Scientist: The binder covers a patch on a DUF1259 domain-containing protein from Rummeliibacillus, made up mainly of a helix, an exposed strand and the loop that follows it. The design is a 63-residue minibinder.

The target sequence is: MSTCQKLADIIGGEVVQSNPCVVMRLRDIRATILGRRTLSPLALPFMLSFEKNGLNLGESVLLEREVNPMLDALRKRGLKVTAFHNHWLFEEPRLMYMHWENVGMDPFEFAKRSFEAAREAGLKFI

The starting binder is: QKITRVGDTVTGTITTADIRDEKTGRSVTYDNVKKIMDEVRKEYPDAKNFNFIIIIVDEDDLQ

This is the structural model for those sequences.
Amino acid sequence: MSTCQKLADIIGGEVVQSNPCVVMRLRDIRATILGRRTLSPLALPFMLSFEKNGLNLGESVLLEREVNPMLDALRKRGLKVTAFHNHWLFEEPRLMYMHWENVGMDPFEFAKRSFEAAREAGLKFI
Amino acid sequence: QKITRVGDTVTGTITTADIRDEKTGRSVTYDNVKKIMDEVRKEYPDAKNFNFIIIIVDEDDLQ
Repeated sequence: MSTCQKLADIIGGEVVQSNPCVVMRLRDIRATILGRRTLSPLALPFMLSFEKNGLNLGESVLLEREVNPMLDALRKRGLKVTAFHNHWLFEEPRLMYMHWENVGMDPFEFAKRSFEAAREAGLKFI
Repeated sequence: QKITRVGDTVTGTITTADIRDEKTGRSVTYDNVKKIMDEVRKEYPDAKNFNFIIIIVDEDDLQ
């Protein structure tokens, strides 16, 4: 089993790309964009990437009520949140996209802490 | 913050630190951000959509 597959298993997700390693799991959110239901990875991702130069990046769609608890959970685990935003013009419910970053943390620890933060914040996954 | 309107769309950038409640130590950043977004929505009652980018910076960088 590849290192990237082991990282995907930590979040219960799948490998999207092997080099650099990108792993993803879909959020369990019933959402519409432009009045249409979506299950797209472009709309509903929880996604992590890990690069050999030590760069670790995270991104997740959040419900409005999840923003504060996710900020808190990521911060206290040493992960730096850099931004969050809405993205789609006509979405229901409101979808916020949060980004966090790290340099030098062990990739398994980064995946573990990112997923633990998500669980503490109450994020539901497919 | 910087607010711009083009047609039916209002866009805004909000720069903030991660704000914590002094008593509990928990993040309350979205509470403040939501107040700003709600105020913007009230200023543009006929706009059809609102796009916001919230940038989280270190508190020292706000001064």

How do they fit together?

Colleague: The structures and binding effects we discuss are all computed, not measured. The binder's third strand pairs with the target strand through backbone hydrogen bonds to Thr82, Phe84 and Asn86. The start of the binder's helix and the loop before it meet the target helix, from Glu64 to Arg75.

Scientist: Is the binder's Ser27Phe mutant likely to gain or lose affinity?

Colleague: It is predicted to lose affinity, so the starting design stays. The binder's Ser27 sits in a loop against target Asp72, and with phenylalanine there, no reliable bound arrangement emerges. A large ring may not fit so close to the target helix.

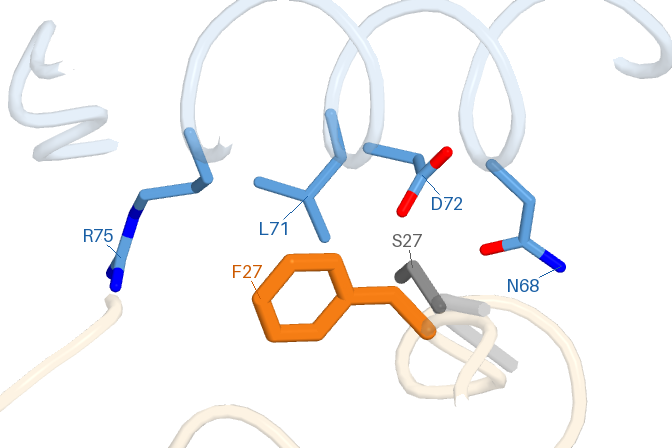
Ser27Phe is shown with the old side chain in gray, the new one in orange, and target Asn68, Leu71, Asp72 and Arg75 in blue. Throughout, dashed lines are the polar contacts of just the one model drawn; the discussion ignores those that don't recur across predictions.

Scientist: Is Asn32Tyr with Lys34Gln an upgrade or a downgrade?

Colleague: A sideways move in the predictions, and neither is kept. Both lie in the binder's helix. Before and after, position 32 has no lasting contact and position 34 only grazes target Glu64. Elsewhere, binder Asp58 loses its salt bridge to target Lys80.

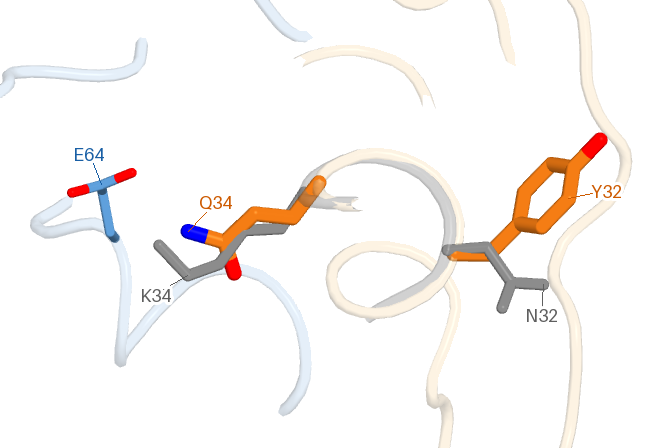
Asn32Tyr and Lys34Gln are shown with target Glu64.

Scientist: Can you tell me whether Arg41Glu with Phe52Tyr improves or worsens binding?

Colleague: It improves predicted binding, making this the best design so far. Arg41, on the binder's helix, puts a positive charge near target Arg94, and glutamate turns that repulsion into a salt bridge. On the binder's strand, Tyr52 keeps the backbone bonds to target Asn86. Binder Met37 also settles against Arg94, though binder Lys34 now brings its own positive charge close. The charge reversal is a plausible cause, but the two substitutions share the credit.

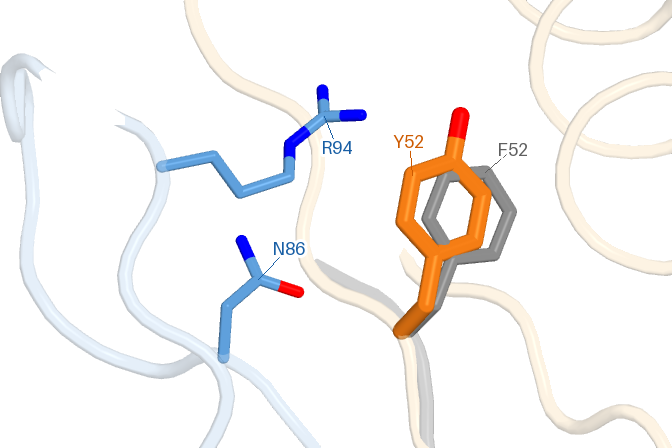
Phe52Tyr is shown with target Asn86 and Arg94.

Scientist: On that design, does Val28Ser with Tyr30Leu strengthen the binder's hold?

Colleague: No, modelled binding gets far weaker, and both are dropped. The binder's Val28 only brushes target Asn68, but its Tyr30, early in the helix, hydrogen-bonds to target Glu64 and rests against Val67 and Phe84. The mutant has no convincing placement. Leucine lacks both the ring and the hydroxyl, which may be the larger problem.

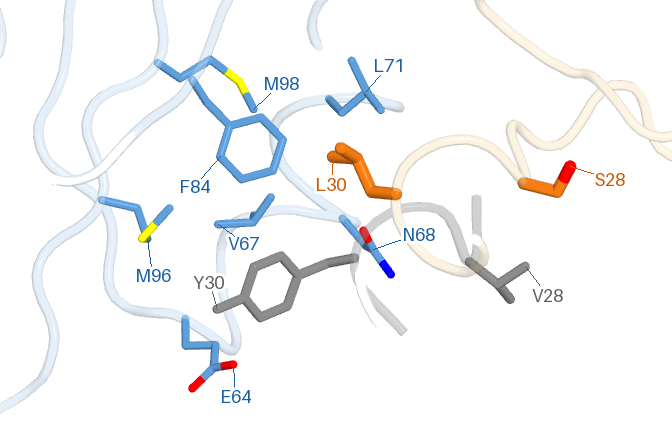
Val28Ser and Tyr30Leu are shown with target residues including Glu64, Val67, Asn68 and Phe84.

Scientist: Does the mutant with Ser27Tyr and Tyr52His lose affinity?

Colleague: Yes, a large loss is predicted, so it is set aside. In the best design so far, binder Ser27 makes a backbone hydrogen bond to target Asp72, and binder Tyr52 pairs with target Asn86. Where the mutant sits is uncertain. As with phenylalanine, a ring at position 27 may be too bulky, though the histidine could contribute.

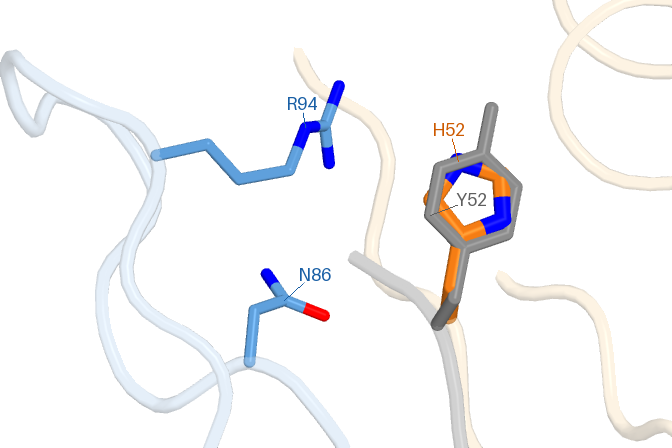
Tyr52His is shown with target Asn86 and Arg94.

Scientist: Is Asn49Val with Ile54Tyr worse at binding than the best design so far?

Colleague: Yes, far worse by prediction, and neither is kept. Both are on the binder's pairing strand. Asn49 touches target Leu89 and hydrogen-bonds to the backbone of Phe90, while Ile54 pairs with and leans on target Phe84. No dependable complex emerges, so I can only infer that valine gives up a polar contact or tyrosine crowds Phe84.

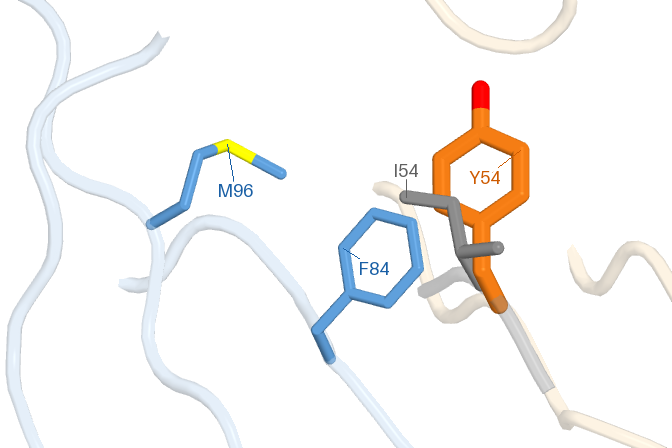
Ile54Tyr is shown with target Phe84 and Met96.

Scientist: How do you assess Tyr30Leu with Glu41Val: a likely gain or loss?

Colleague: A large loss of affinity is expected, so both are discarded. The binder's helix gives up the tyrosine that meets target Glu64, Val67 and Phe84, and the charge that pairs with target Arg94. The mutant cannot be placed with confidence. Both mutants containing Tyr30Leu fare badly, which points to the tyrosine without isolating it.

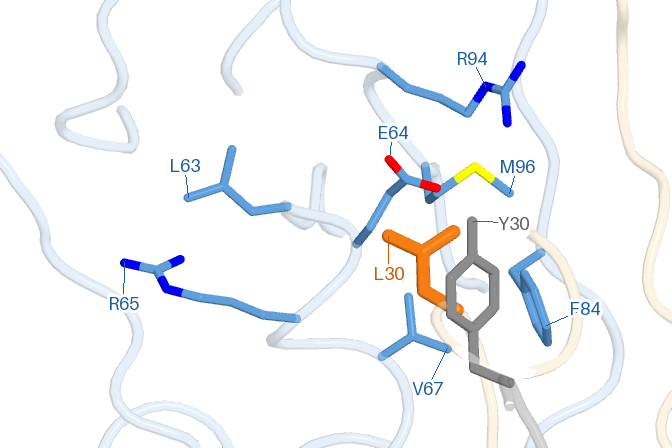
Tyr30Leu is shown with the mutant laid onto the earlier design's pose, beside target residues including Glu64, Val67, Phe84 and Arg94.

Scientist: Is Ile54Gln alone an upgrade or a downgrade?

Colleague: A large predicted downgrade, so the binder keeps Ile54. Isoleucine lies against target Phe84, whereas the glutamine mutant finds no well-defined fit. Glutamine could make the same backbone bonds, so the side chain seems to matter. A branched, nonpolar one suits both a strand and an aromatic neighbour.

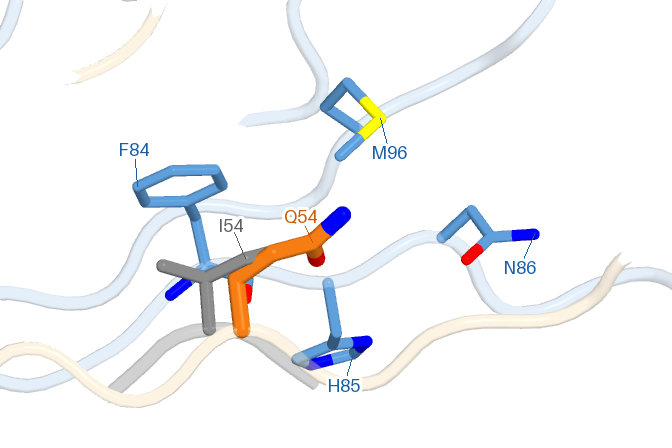
Ile54Gln is shown with target Phe84, His85, Asn86 and Met96.

Scientist: Does Asn51Gln with Ile56Leu improve or worsen binding?

Colleague: It improves computed binding, and both substitutions are carried forward. On the binder's strand, Asn51 rests against target His87, while Gln51 hydrogen-bonds to that residue's backbone, perhaps thanks to its longer reach. Leu56 keeps isoleucine's contacts with target Val81, Thr82 and Phe84, including the backbone pairing. The gain comes despite the binder losing Asn49's hydrogen bond to target Phe90 and salt bridges from Asp58 to target Arg75 and Asp61 to target Lys80. I can't credit either substitution alone.

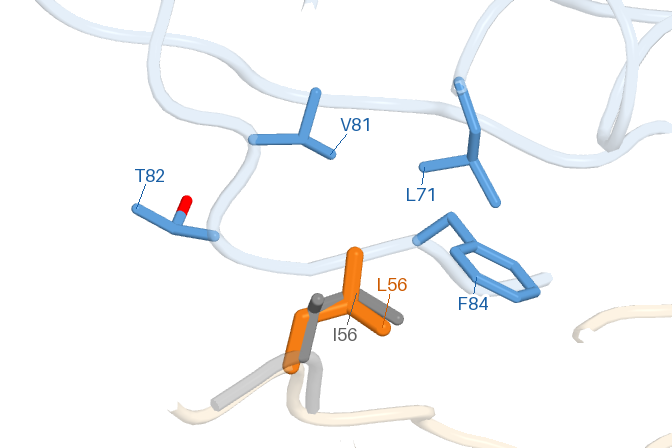
Ile56Leu is shown with target Leu71, Val81, Thr82 and Phe84.

Scientist: Does Val33Met with Tyr52His strengthen the hold on the target?

Colleague: No, predicted binding weakens, and the pair is dropped. Position 33 on the binder's helix only skims target Phe84 with either side chain, and His52 retains the backbone bonds to target Asn86. The binder even gains contacts with target Trp88 and Leu71, so the contacts don't explain the decline.

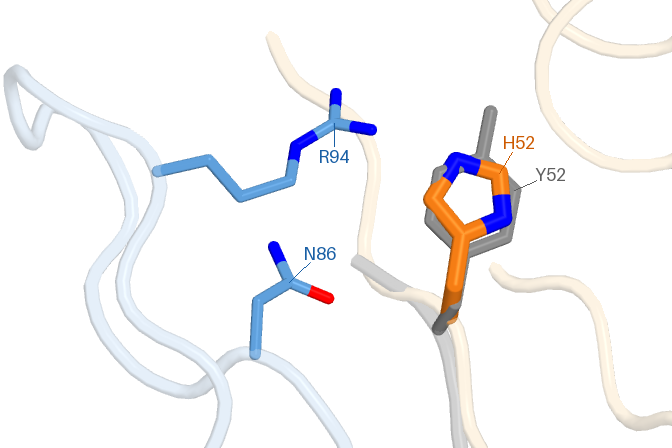
Tyr52His is shown beside target Asn86 and Arg94.

Scientist: Does the mutant with Val33Asp and Asn49Tyr lose affinity?

Colleague: Yes, the computed loss is large, so neither stays. Asp33 makes only glancing contact with target Phe84, as valine does, but a charge near that nonpolar ring may be costly. Tyr49 touches target Phe90 while giving up asparagine's contact with Leu89. Binder Ser27 also loses its backbone bond to target Asp72.

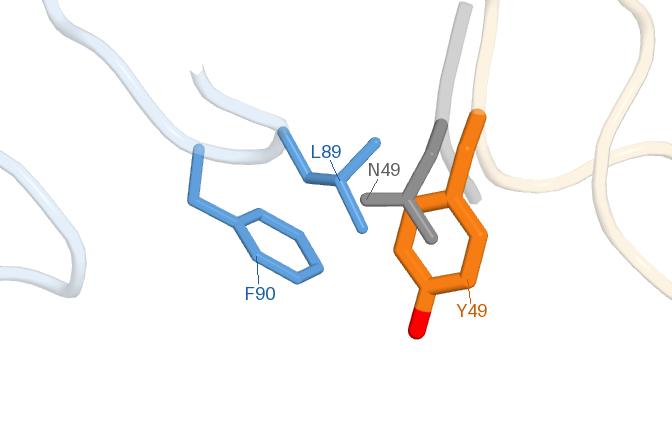
Asn49Tyr is shown with target Leu89 and Phe90.

Scientist: Is Tyr52Ile with Asp58Glu worse than the best design so far?

Colleague: Yes, its modelled binding is far worse, and it is not kept. Ile52 preserves the backbone bonds to target Asn86. In the loop after the binder's strand, however, Glu58 trades aspartate's salt bridge with target Lys80 for faint contact with Lys80 and Arg75. Binder Met37 also leaves target Arg94, and hydrogen bonds to target Asp72 and His87 disappear. Keeping the charge and the strand pairing is apparently not enough.

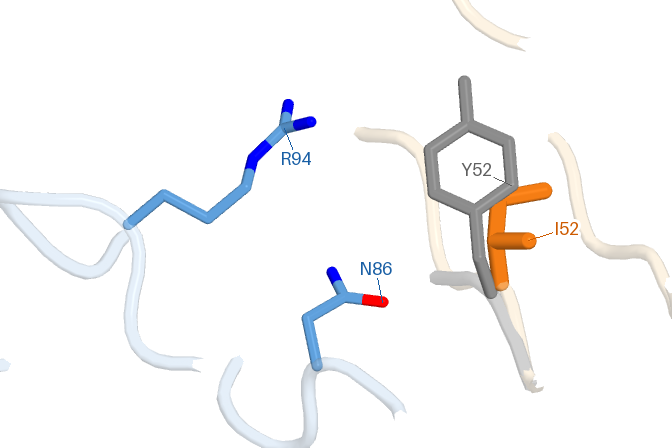
Tyr52Ile is shown with target Asn86 and Arg94.

Scientist: Is Lys48Arg likely to gain or lose affinity?

Colleague: Likely neither; predicted affinity holds, and Lys48 stays. This binder loop position scarcely reaches target Phe90 with either residue, so exchanging one long, positive side chain for another probably changes little.

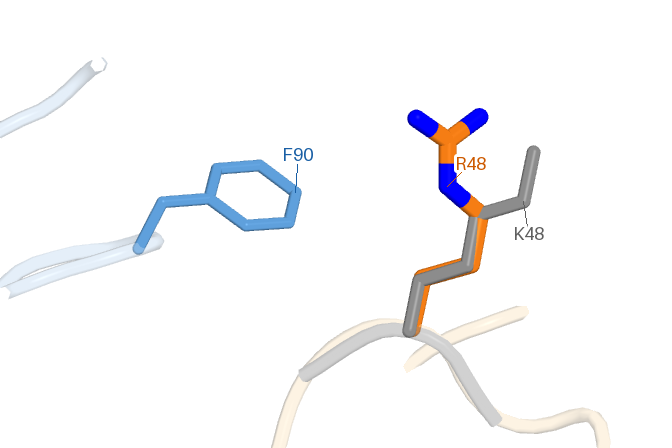
Lys48Arg is shown with target Phe90.

Scientist: Would you call Ile54Ser with Leu56Phe an upgrade or a downgrade?

Colleague: A large downgrade in predicted binding, so both are dropped. The backbone pairing survives, and Ser54 still touches target Phe84, though with much less nonpolar surface to offer. Phe56 leaves leucine's place against target Val81, Thr82 and Phe84 and lies against Leu71 and Arg75 instead. Together they probably leave Phe84 less well covered.

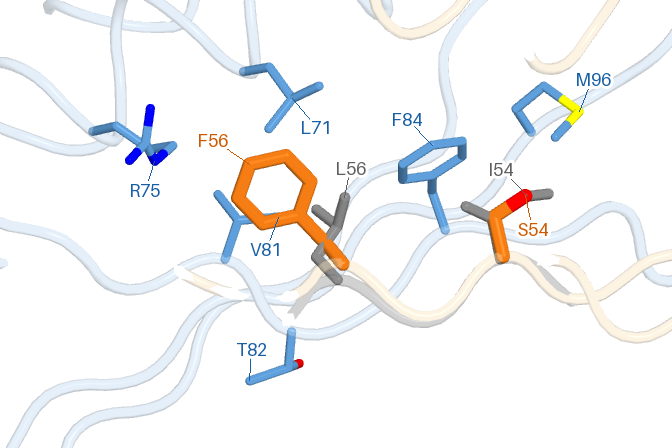
Ile54Ser and Leu56Phe are shown with target Leu71, Arg75, Val81, Thr82, Phe84 and Met96.

Scientist: Can you tell me whether Arg20Leu improves or worsens binding?

Colleague: It improves modelled binding and becomes the best design so far. Arg20, in a binder loop, holds a positive charge near target Arg75. Leucine removes that charge and nestles against the same arginine, whose side chain has a nonpolar stem. Binder Asn49 also regains its hydrogen bond to the backbone of target Phe90. Here the gain belongs to one substitution, probably through relief of repulsion.

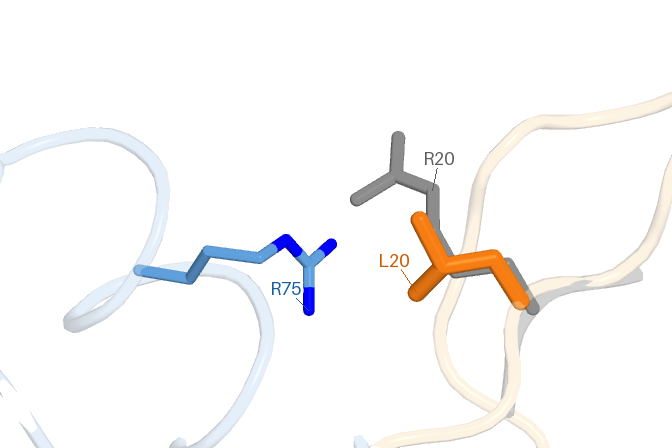
Arg20Leu is shown with target Arg75.

Scientist: Does adding Arg26Glu and Val40Ile strengthen the hold?

Colleague: No, binding is expected to stay about the same, and neither is adopted. Binder loop position 26 only grazes target Asp72 with either charge, and helix position 40 has no persistent contact before or after. Elsewhere, binder Asp31 gains a hydrogen bond to target Asn68, while binder Asp18 leaves target Leu71 and nears the like-charged Asp72. Those shifts may offset each other.

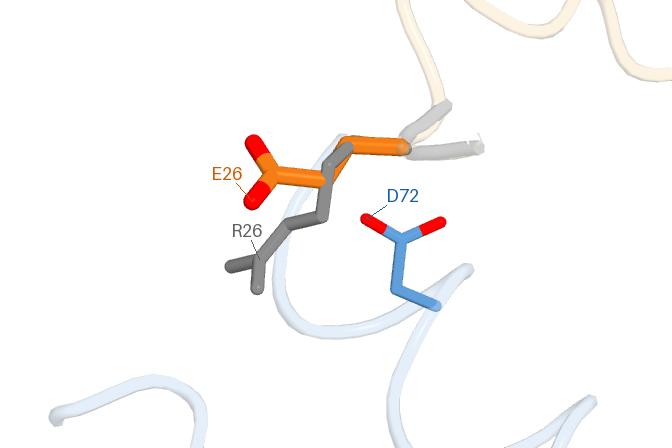
Arg26Glu is shown with target Asp72.

Scientist: Does the Ile3Val mutant lose affinity?

Colleague: No, predicted affinity is preserved, and Ile3 stays. Position 3 is on the binder's first strand, where neither side chain engages the target. Binder Ser27 loses a hydrogen bond to target Asn68 at no evident cost.

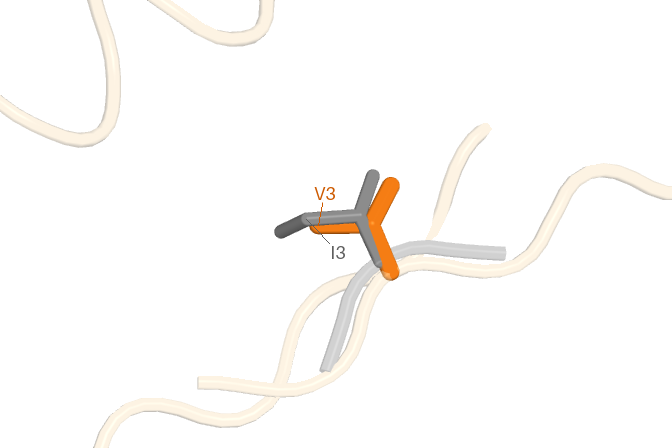
Ile3Val is shown with no target residue close enough to be drawn.

Scientist: Which design is best overall?

Colleague: The one carrying Arg20Leu, Arg41Glu, Asn51Gln, Phe52Tyr and Ile56Leu. It is predicted to bind far better than the start, and its interface is modelled with confidence.

Its sequence is: QKITRVGDTVTGTITTADILDEKTGRSVTYDNVKKIMDEVEKEYPDAKNFQYIIILVDEDDLQ

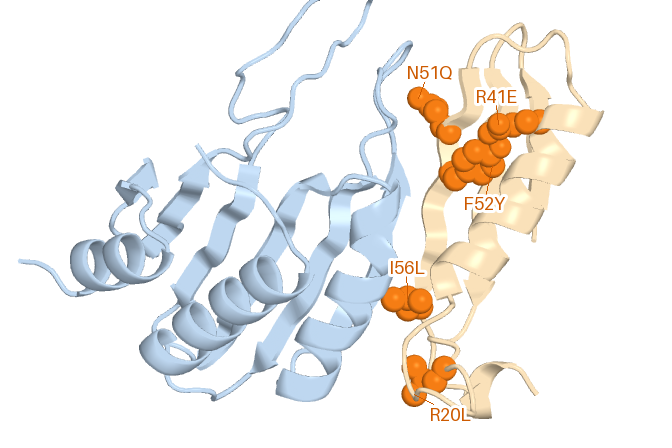
The whole final complex is shown with the target in pale blue, the binder in pale orange, and the side chains that differ from the start as orange spheres.

Scientist: So what does this target want from a binder?

Colleague: The predictions favor a strand paired along target Thr82, Phe84 and Asn86, with medium-sized nonpolar side chains, binder Ile54 and Leu56, covering Phe84. The evidence is most direct for Ile54. The favored strand also has Asn49 and Gln51, whose amides reach the backbone of the target loop, and Tyr52, with Asp58 just beyond it meeting target Lys80. On the binder's helix, Tyr30 supplies a ring for target Val67 and Phe84 and a hydrogen bond for Glu64. Apart from Ile54, these preferences rest on paired substitutions.

The predictions also favor accommodating the target's arginines, with nonpolar binder Leu20 against Arg75 and, less certainly, acidic binder Glu41 opposite Arg94. They argue against positive charge at those two binder positions, bulky rings at 27 and polar side chains at 54, and more tentatively against leucine at 30, aspartate at 33, histidine or isoleucine at 52 and phenylalanine at 56.